Researcher: The starting design is a 66-residue minibinder against a DUF3617 family protein from Sphingomonadales.

Target: MLTALLILAASATGPSADPLAQARAGKVQCVMPNEATKTCMGLTSYKINADGSFETTTTLLIAPQPLITMTVKSPGTVKDGALCGPVNKADFEAALIEMDGKPANDAVVSAVRGQMAGALAPMDGKMGCGTEAPDGTVTVTLDGVAHPEMTQKTKWVNPGDGYKVGQ

Starting binder: MDDEEREELKELLERMFRSFRELRRRYRDDGPGPFMFYLMFRVIVALFGRVDDDELREEFEEFLRA

Predicted complex (target, then binder):
């Protein structure tokens, strides 16, 4: 009786077995969603390779008005139920910087790229891993060390659901 | 930087600062704030260094103390 109830409760736990399941379904990941406005502080799309590795394209909110965004491409792998990839400051140095949907001016580009690369310099070359809980909360490790300040609320959405990077 | 470019950058900074305040207010009860606010803050500081405008700098410093 008690043993059967515990097995039933355990089998009701979510789909953590494949952390790419939602990405395989064609969804994108909205970071820090605002449901009232359907906006994200970050939006990540996934390209999954045949060997199970992936490439992310992440658009980050830098400023809501004017809308300034940074688009970064990074490689990743699945490891122990987590989505992992190296933190490379070079990827941020090469990132696309836009203002109101157009290429940003040189002052903005230089500031965003330089400051983001500088902020990441202490963690450059470390392996970042994100583990998603059933409620969409993602916790982060760098080289296996927990970084609770990097915890993010996330939501998987379809591209047609109207979520966009913004306030 | 010529005077037109300086004025455009000041206008940009005022808009960014105003919108950053509003965004931070929405998330203020989340503790020290997510790492993304730290990144936004660094960009604002870098742009203040290019403008060299004491009034804007004082406004931003006051915001940081709040």
């Amino acid at each position: 009786m008690l043993t059967a109830l515990l097995i039933l409760a355990a089998s009701a736990t979510g789909p953590s077995a494949d952390p790419l399941a939602q990405a395989r379904a064609g969804k994108v990941q909205c970071v820090m969603p605002n449901e009232a406005t359907k906006t994200c502080m970050g939006l990540t799309s996934y390209k999954i390779n045949a060997d199970g590795s992936f490439e992310t394209t992440t658009t980050l909110l830098i400023a809501p008005q004017p809308l300034i965004t940074m688009t970064v491409k990074s490689p990743g792998t699945v490891k122990d139920g987590a989505l992992c990839g190296p933190v490379n400051k070079a990827d941020f140095e090469a990132a696309l910087i836009e203002m109101d949907g157009k290429p940003a001016n040189d002052a903005v580009v230089s500031a965003v790229r330089g400051q983001m690369a500088g902020a990441l310099a202490p963690m450059d070359g470390k392996m970042g891993c994100g583990t998603e809980a059933p409620d969409g909360t993602v916790t982060v490790t760098l080289d296996g060390v927990a970084h609770p300040e990097m915890t993010q609320k996330t939501k998987w959405v379809n591209p047609g659901d109207g979520y966009k990077v913004g306030q | 930087m010529d005077d037109e470019e300086r004025e455009e950058l000041k206008e940009l900074l005022e808009r960014m600062f105003r919108s950053f305040r509003e965004l931070r207010r929405r998330y203020r009860d989340d503790g020290p704030g997510p790492f993304m606010f730290y990144l936004m803050f660094r960009v604002i500081v870098a742009l203040f260094g290019r403008v060299d405008d004491d009034e804007l700098r004082e406004e931003f410093e006051e915001f940081l103390r709040a």

How does it sit?

Modeller: Binder helix 1 lies along the target's P64–P66 loop. Helix 2 covers target strand residues M41, L61 and I62 and the helix running from A107 to A119. The interface is mostly nonpolar, with hydrogen bonds that include binder R42 to target Q115 and binder R50 to target S110. Every structure and effect here is computed by a model that assesses the interface, and none is measured.

Researcher: What does L12G in the binder's helix 1 do?

Modeller: Predicted affinity is lower. Leucine rests against target P66, whereas the glycine mutant cannot be placed reliably. Glycine probably costs both nonpolar contact and helix stability.

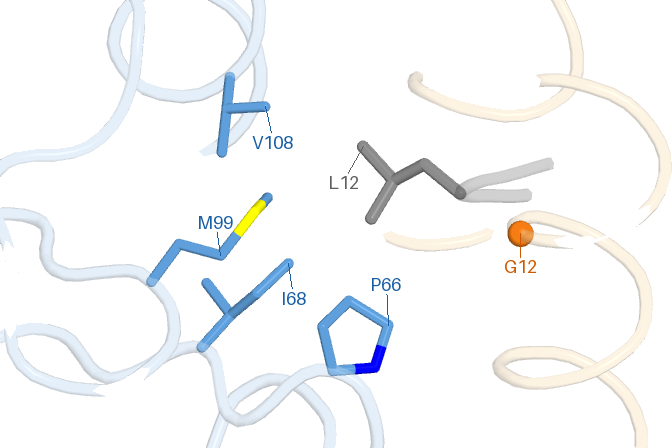
L12G near target P66, I68, M99 and V108, with the old side chain gray, the new one orange and target residues blue. In every panel, a dashed line is a polar contact in that particular model; the text follows the consensus of the predictions, so the two can differ.

Researcher: And F20Y, P34T and A46I together?

Modeller: A large predicted loss. Originally, binder F20 has no consistent partner, P34 grazes target E149 and A46 touches target Q115. The mutant's placement is uncertain, and no single edit can be blamed.

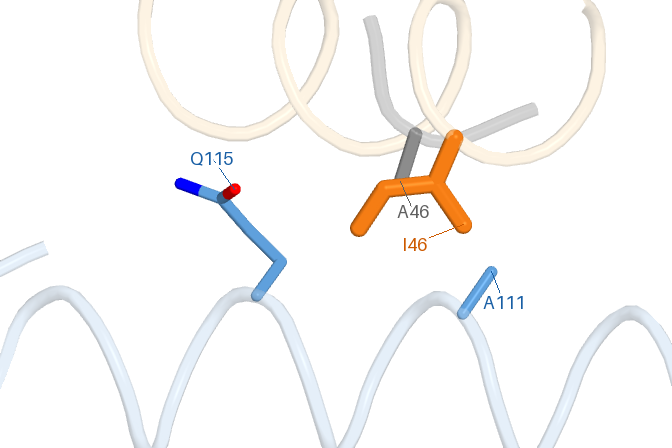
A46I beside target A111 and Q115.

Researcher: What about L23F, in helix 1?

Modeller: It is expected to be a stronger binder and becomes the running best. Leucine reaches only target P64, while phenylalanine also meets M41, L61 and Q167. The broad ring seems to fill this largely nonpolar patch better, even though binder M16 loses its backbone hydrogen bond to target Q65.

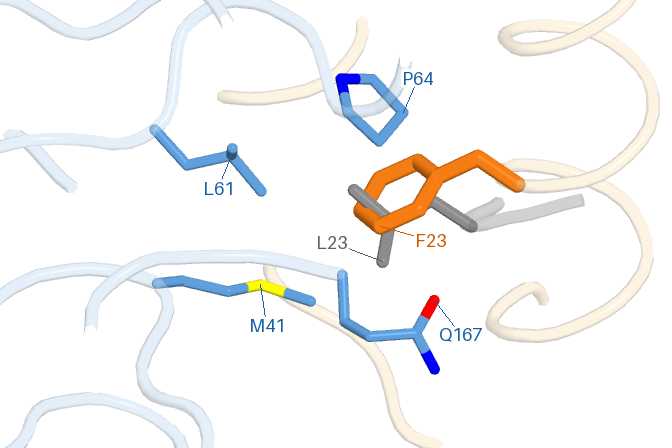
L23F among target M41, L61, P64 and Q167.

Researcher: With F23 in place, how does M36F in helix 2 fare?

Modeller: It is less likely to bind, by the model, so M36 stays. The side chain trades target L61 for M41. Both are nonpolar partners, and the swap alone doesn't explain the drop.

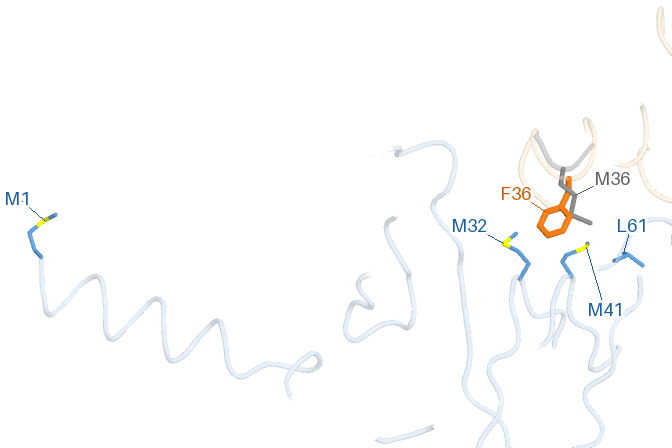
M36F with target M1, M32, M41 and L61.

Researcher: And R26K, toward the end of helix 1?

Modeller: Predicted affinity is higher, making this the running best. Arginine hydrogen-bonds to target Q167, which lysine only brushes, and binder A46 picks up target A111. The charge is preserved, but the contacts give no clear reason for the gain.

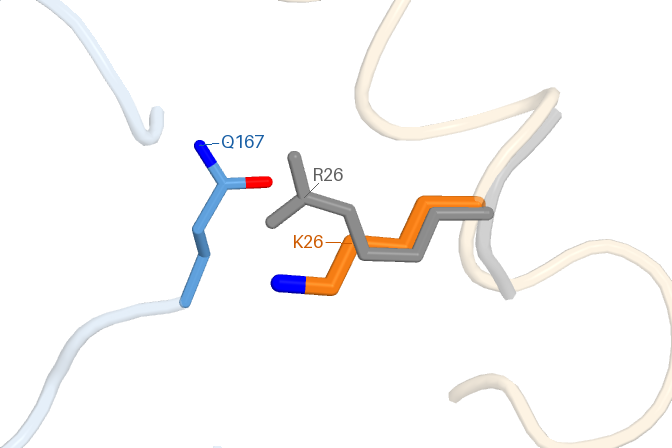
R26K beside target Q167.

Researcher: What happens with R50M in helix 2?

Modeller: A predicted loss, so R50 stays. Both side chains lie against target A107. Methionine lacks arginine's charge and hydrogen-bond donors, which may matter next to target S110, although the starting design's bond there is not seen in the running best either.

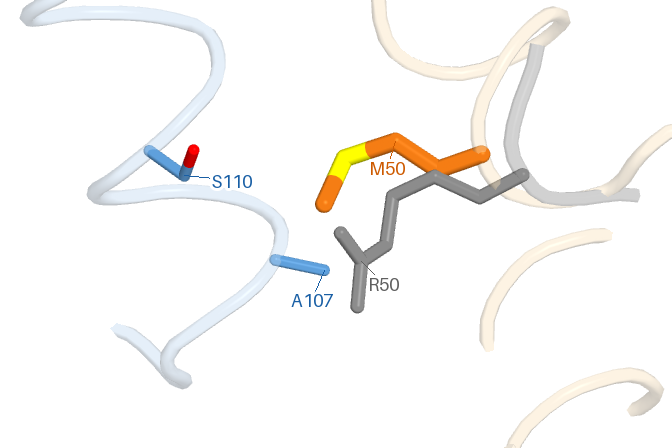
R50M near target A107 and S110.

Researcher: How about A46K, a turn earlier?

Modeller: This mutant is expected to be a much weaker binder. Lysine touches target A111 and Q115, just as alanine does, while binder M40 shifts from target L61 to P64. A long, charged side chain probably fits poorly where the helices approach closely.

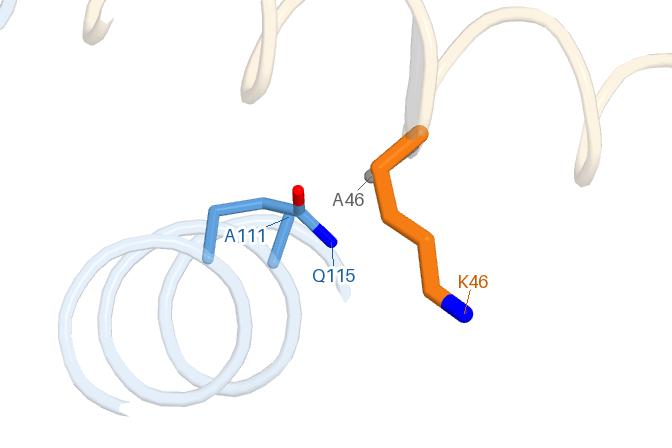
A46K against target A111 and Q115.

Researcher: And R42G, on the same helix?

Modeller: It is more likely to bind, by the model, and becomes the running best. Arginine's hydrogen bond to target Q115 goes, leaving only a glancing contact, and binder S19 regains target P64. That bond appears dispensable here, though the gain itself is unexplained.

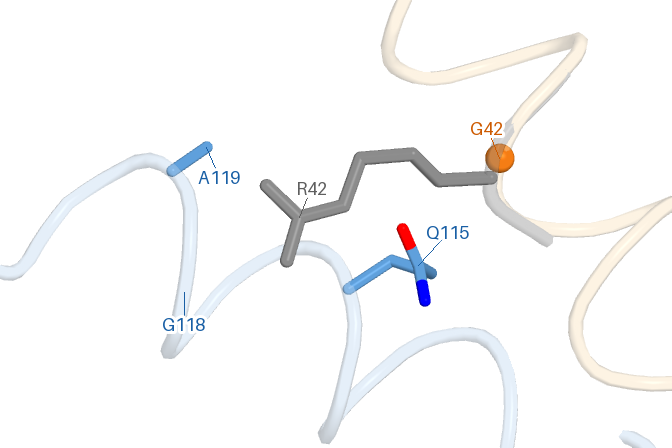
R42G near target Q115, G118 and A119.

Researcher: What does L39G do on top of that?

Modeller: Predicted affinity is far lower, so L39 stays. Leucine nestles against target M1, Q115 and M116, while glycine only skims I62. Binder F23 also loses target M41 and L61. The likely cause is a gap in the nonpolar core, perhaps compounded by another glycine in the helix.

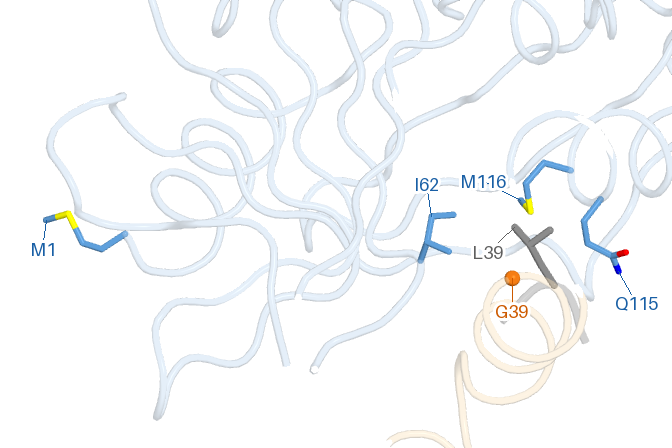
L39G among target M1, I62, Q115 and M116.

Researcher: What about combining L12I, M36F and G42R?

Modeller: A predicted gain, and all three enter the running best. Position 12 moves from target P66 to M99. F36 settles on target M41, where methionine only grazed M1 and L61, and R42 restores the hydrogen bond to target Q115. Binder R15 also forms a salt bridge with target D100. No edit can take the credit. M36F alone was unfavorable earlier, as was arginine relative to glycine at 42, so context may matter.

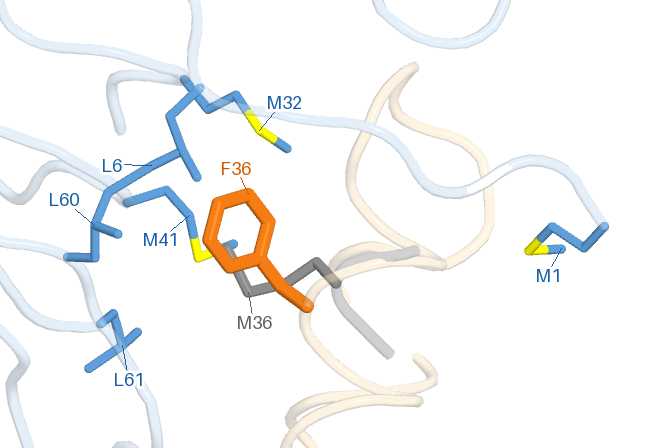
M36F with target M1, L6, M32, M41, L60 and L61.

Researcher: And F20H in helix 1?

Modeller: The mutant is expected to be a weaker binder. Neither ring holds a lasting contact with the target, yet binder K26 loses target Q167, and binder D30 and P32 lose target M32. The more polar histidine may disturb the binder's own packing.

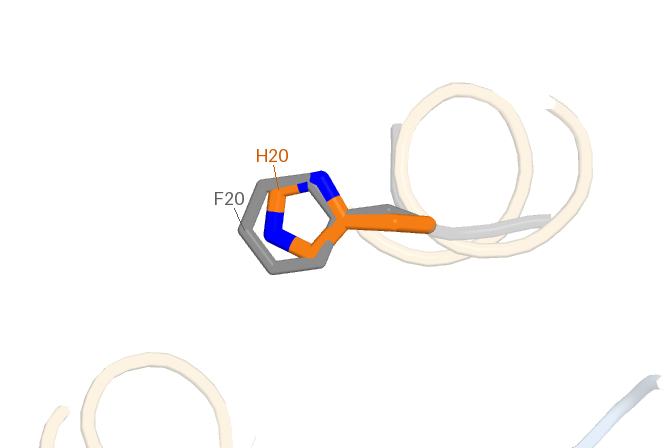
F20H, with no target residue close enough to draw.

Researcher: How does K26A fare?

Modeller: Predicted affinity is lower, so K26 stays. In the running best, lysine lies against target Q167, which alanine scarcely reaches. Some length seems useful, though the earlier result with arginine shows that length alone is not enough.

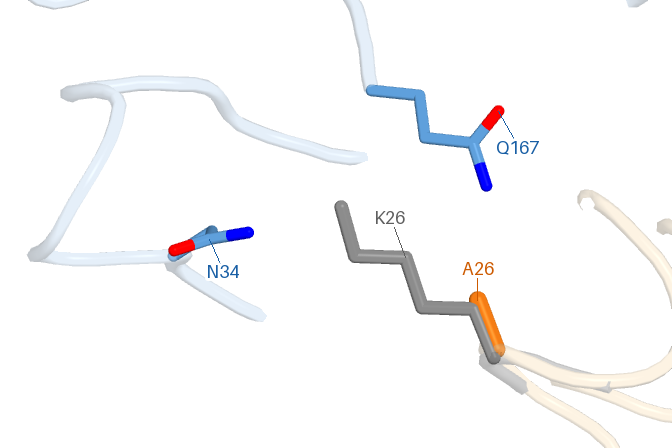
K26A near target N34 and Q167.

Researcher: What about F36V?

Modeller: A predicted loss. Valine meets target L2 instead of M41, while binder R15 loses target Q65 and binder K26 loses target Q167. Valine may be too short to reach M41, and its branching suits a helix less well.

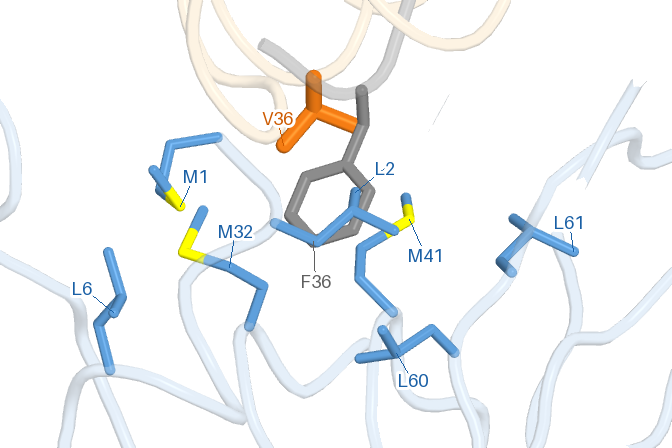
F36V with target M1, L2, L6, M32, M41, L60 and L61.

Researcher: And D30S, G33A and A66D together?

Modeller: Much less likely to bind, by the model. Binder D30, in the loop between the helices, loses its contact with target M32, and G33, early in helix 2, loses a faint one. Position 66 stays clear of the target either way. This mutant alone cannot separate the three effects.

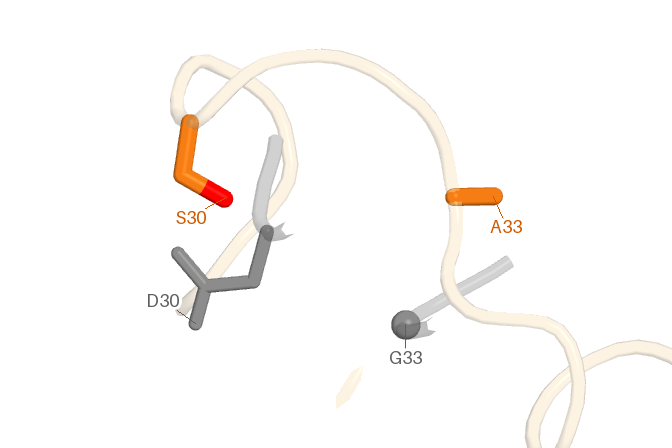
D30S and G33A, with the old binder laid onto the new pose and no target residue close enough to draw.

Researcher: What does P32L do at the start of helix 2?

Modeller: Predicted affinity is essentially unchanged, and the running best keeps P32. Leucine touches target M32 and Q152 as proline does, suggesting that either nonpolar side chain serves.

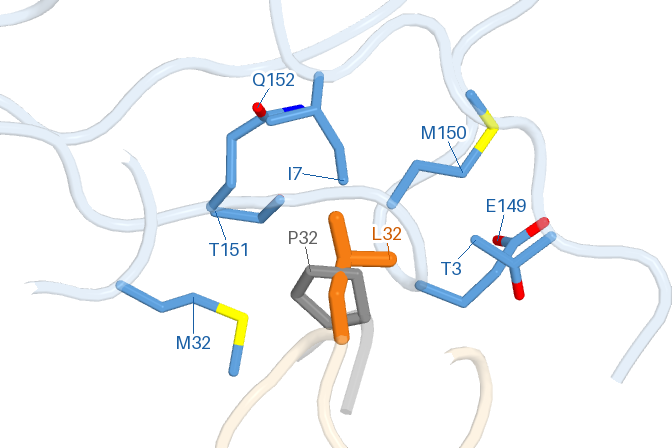
P32L amid target T3, I7, M32 and E149 through Q152.

Researcher: And G33A by itself?

Modeller: A large predicted loss, so this edit could account for the drop when it came with D30S and A66D. Glycine's light touch on target M32 disappears, while binder L39 gains target I62. Those small changes hardly explain the result. Perhaps there is no room for a methyl group, or the backbone needs glycine's freedom.

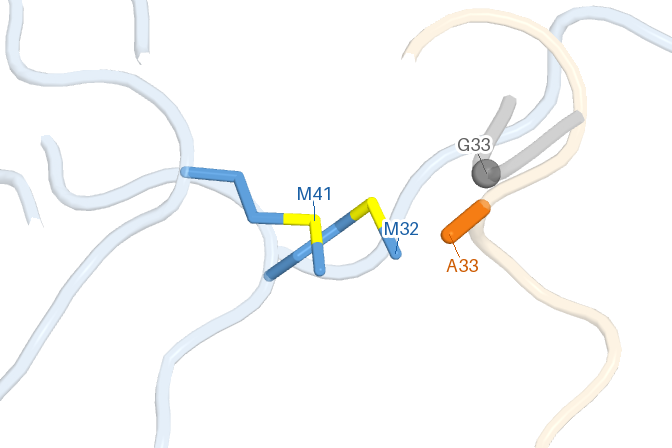
G33A near target M32 and M41.

Researcher: How about P32N?

Modeller: It is expected to be a weaker binder. Asparagine keeps target M32 and Q152 and adds hydrogen bonds to target T3 and the backbone of T151. Since leucine is tolerated, losing proline's ring is unlikely to be the cause. The new bonds may not repay the cost of stripping water from a polar group.

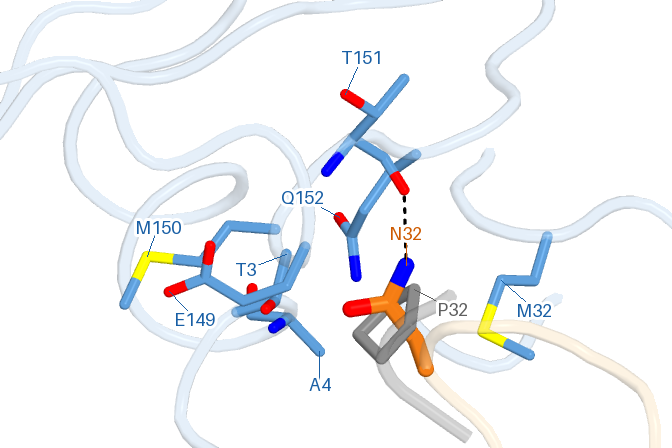
P32N amid target T3, A4, M32 and E149 through Q152.

Researcher: Which design is best overall?

Modeller: The one carrying L12I, L23F, R26K and M36F, with R42 restored. Its predicted affinity is far higher than the starting design's, and the model is confident of its interface.

Final binder: MDDEEREELKEILERMFRSFREFRRKYRDDGPGPFFFYLMFRVIVALFGRVDDDELREEFEEFLRA

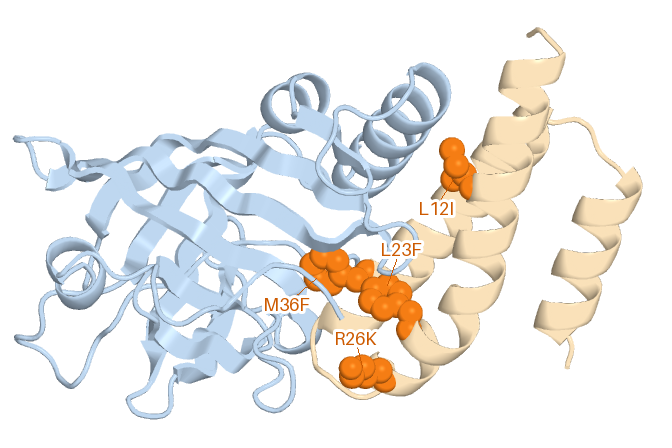
The final complex, with the target pale blue, the binder pale orange and side chains that differ from the start as orange spheres.

Researcher: So what does this target want from a binder?

Modeller: The predictions favor a nonpolar core, with phenylalanine at binder position 23 against target M41, L61 and P64, and leucine at 39 against target Q115 and M116. The best design also has I12 on target M99 and F36 on target M41, though these help only as part of a combination as far as the mutants show. Binder M40, V43 and L47 extend the nonpolar face.

Around that core, the predictions favor lysine at binder position 26 near target Q167, arginine at 50 near target A107 and S110, proline or leucine at 32, and phenylalanine retained at 20. Position 33 does best as glycine and 46 as alanine, while 42 can do without its hydrogen bond in at least one setting.

They disfavor glycine at 12 or 39, valine at 36, alanine at 33 and lysine at 46. Extra hydrogen bonds, as with asparagine at 32, are no guarantee of higher predicted affinity.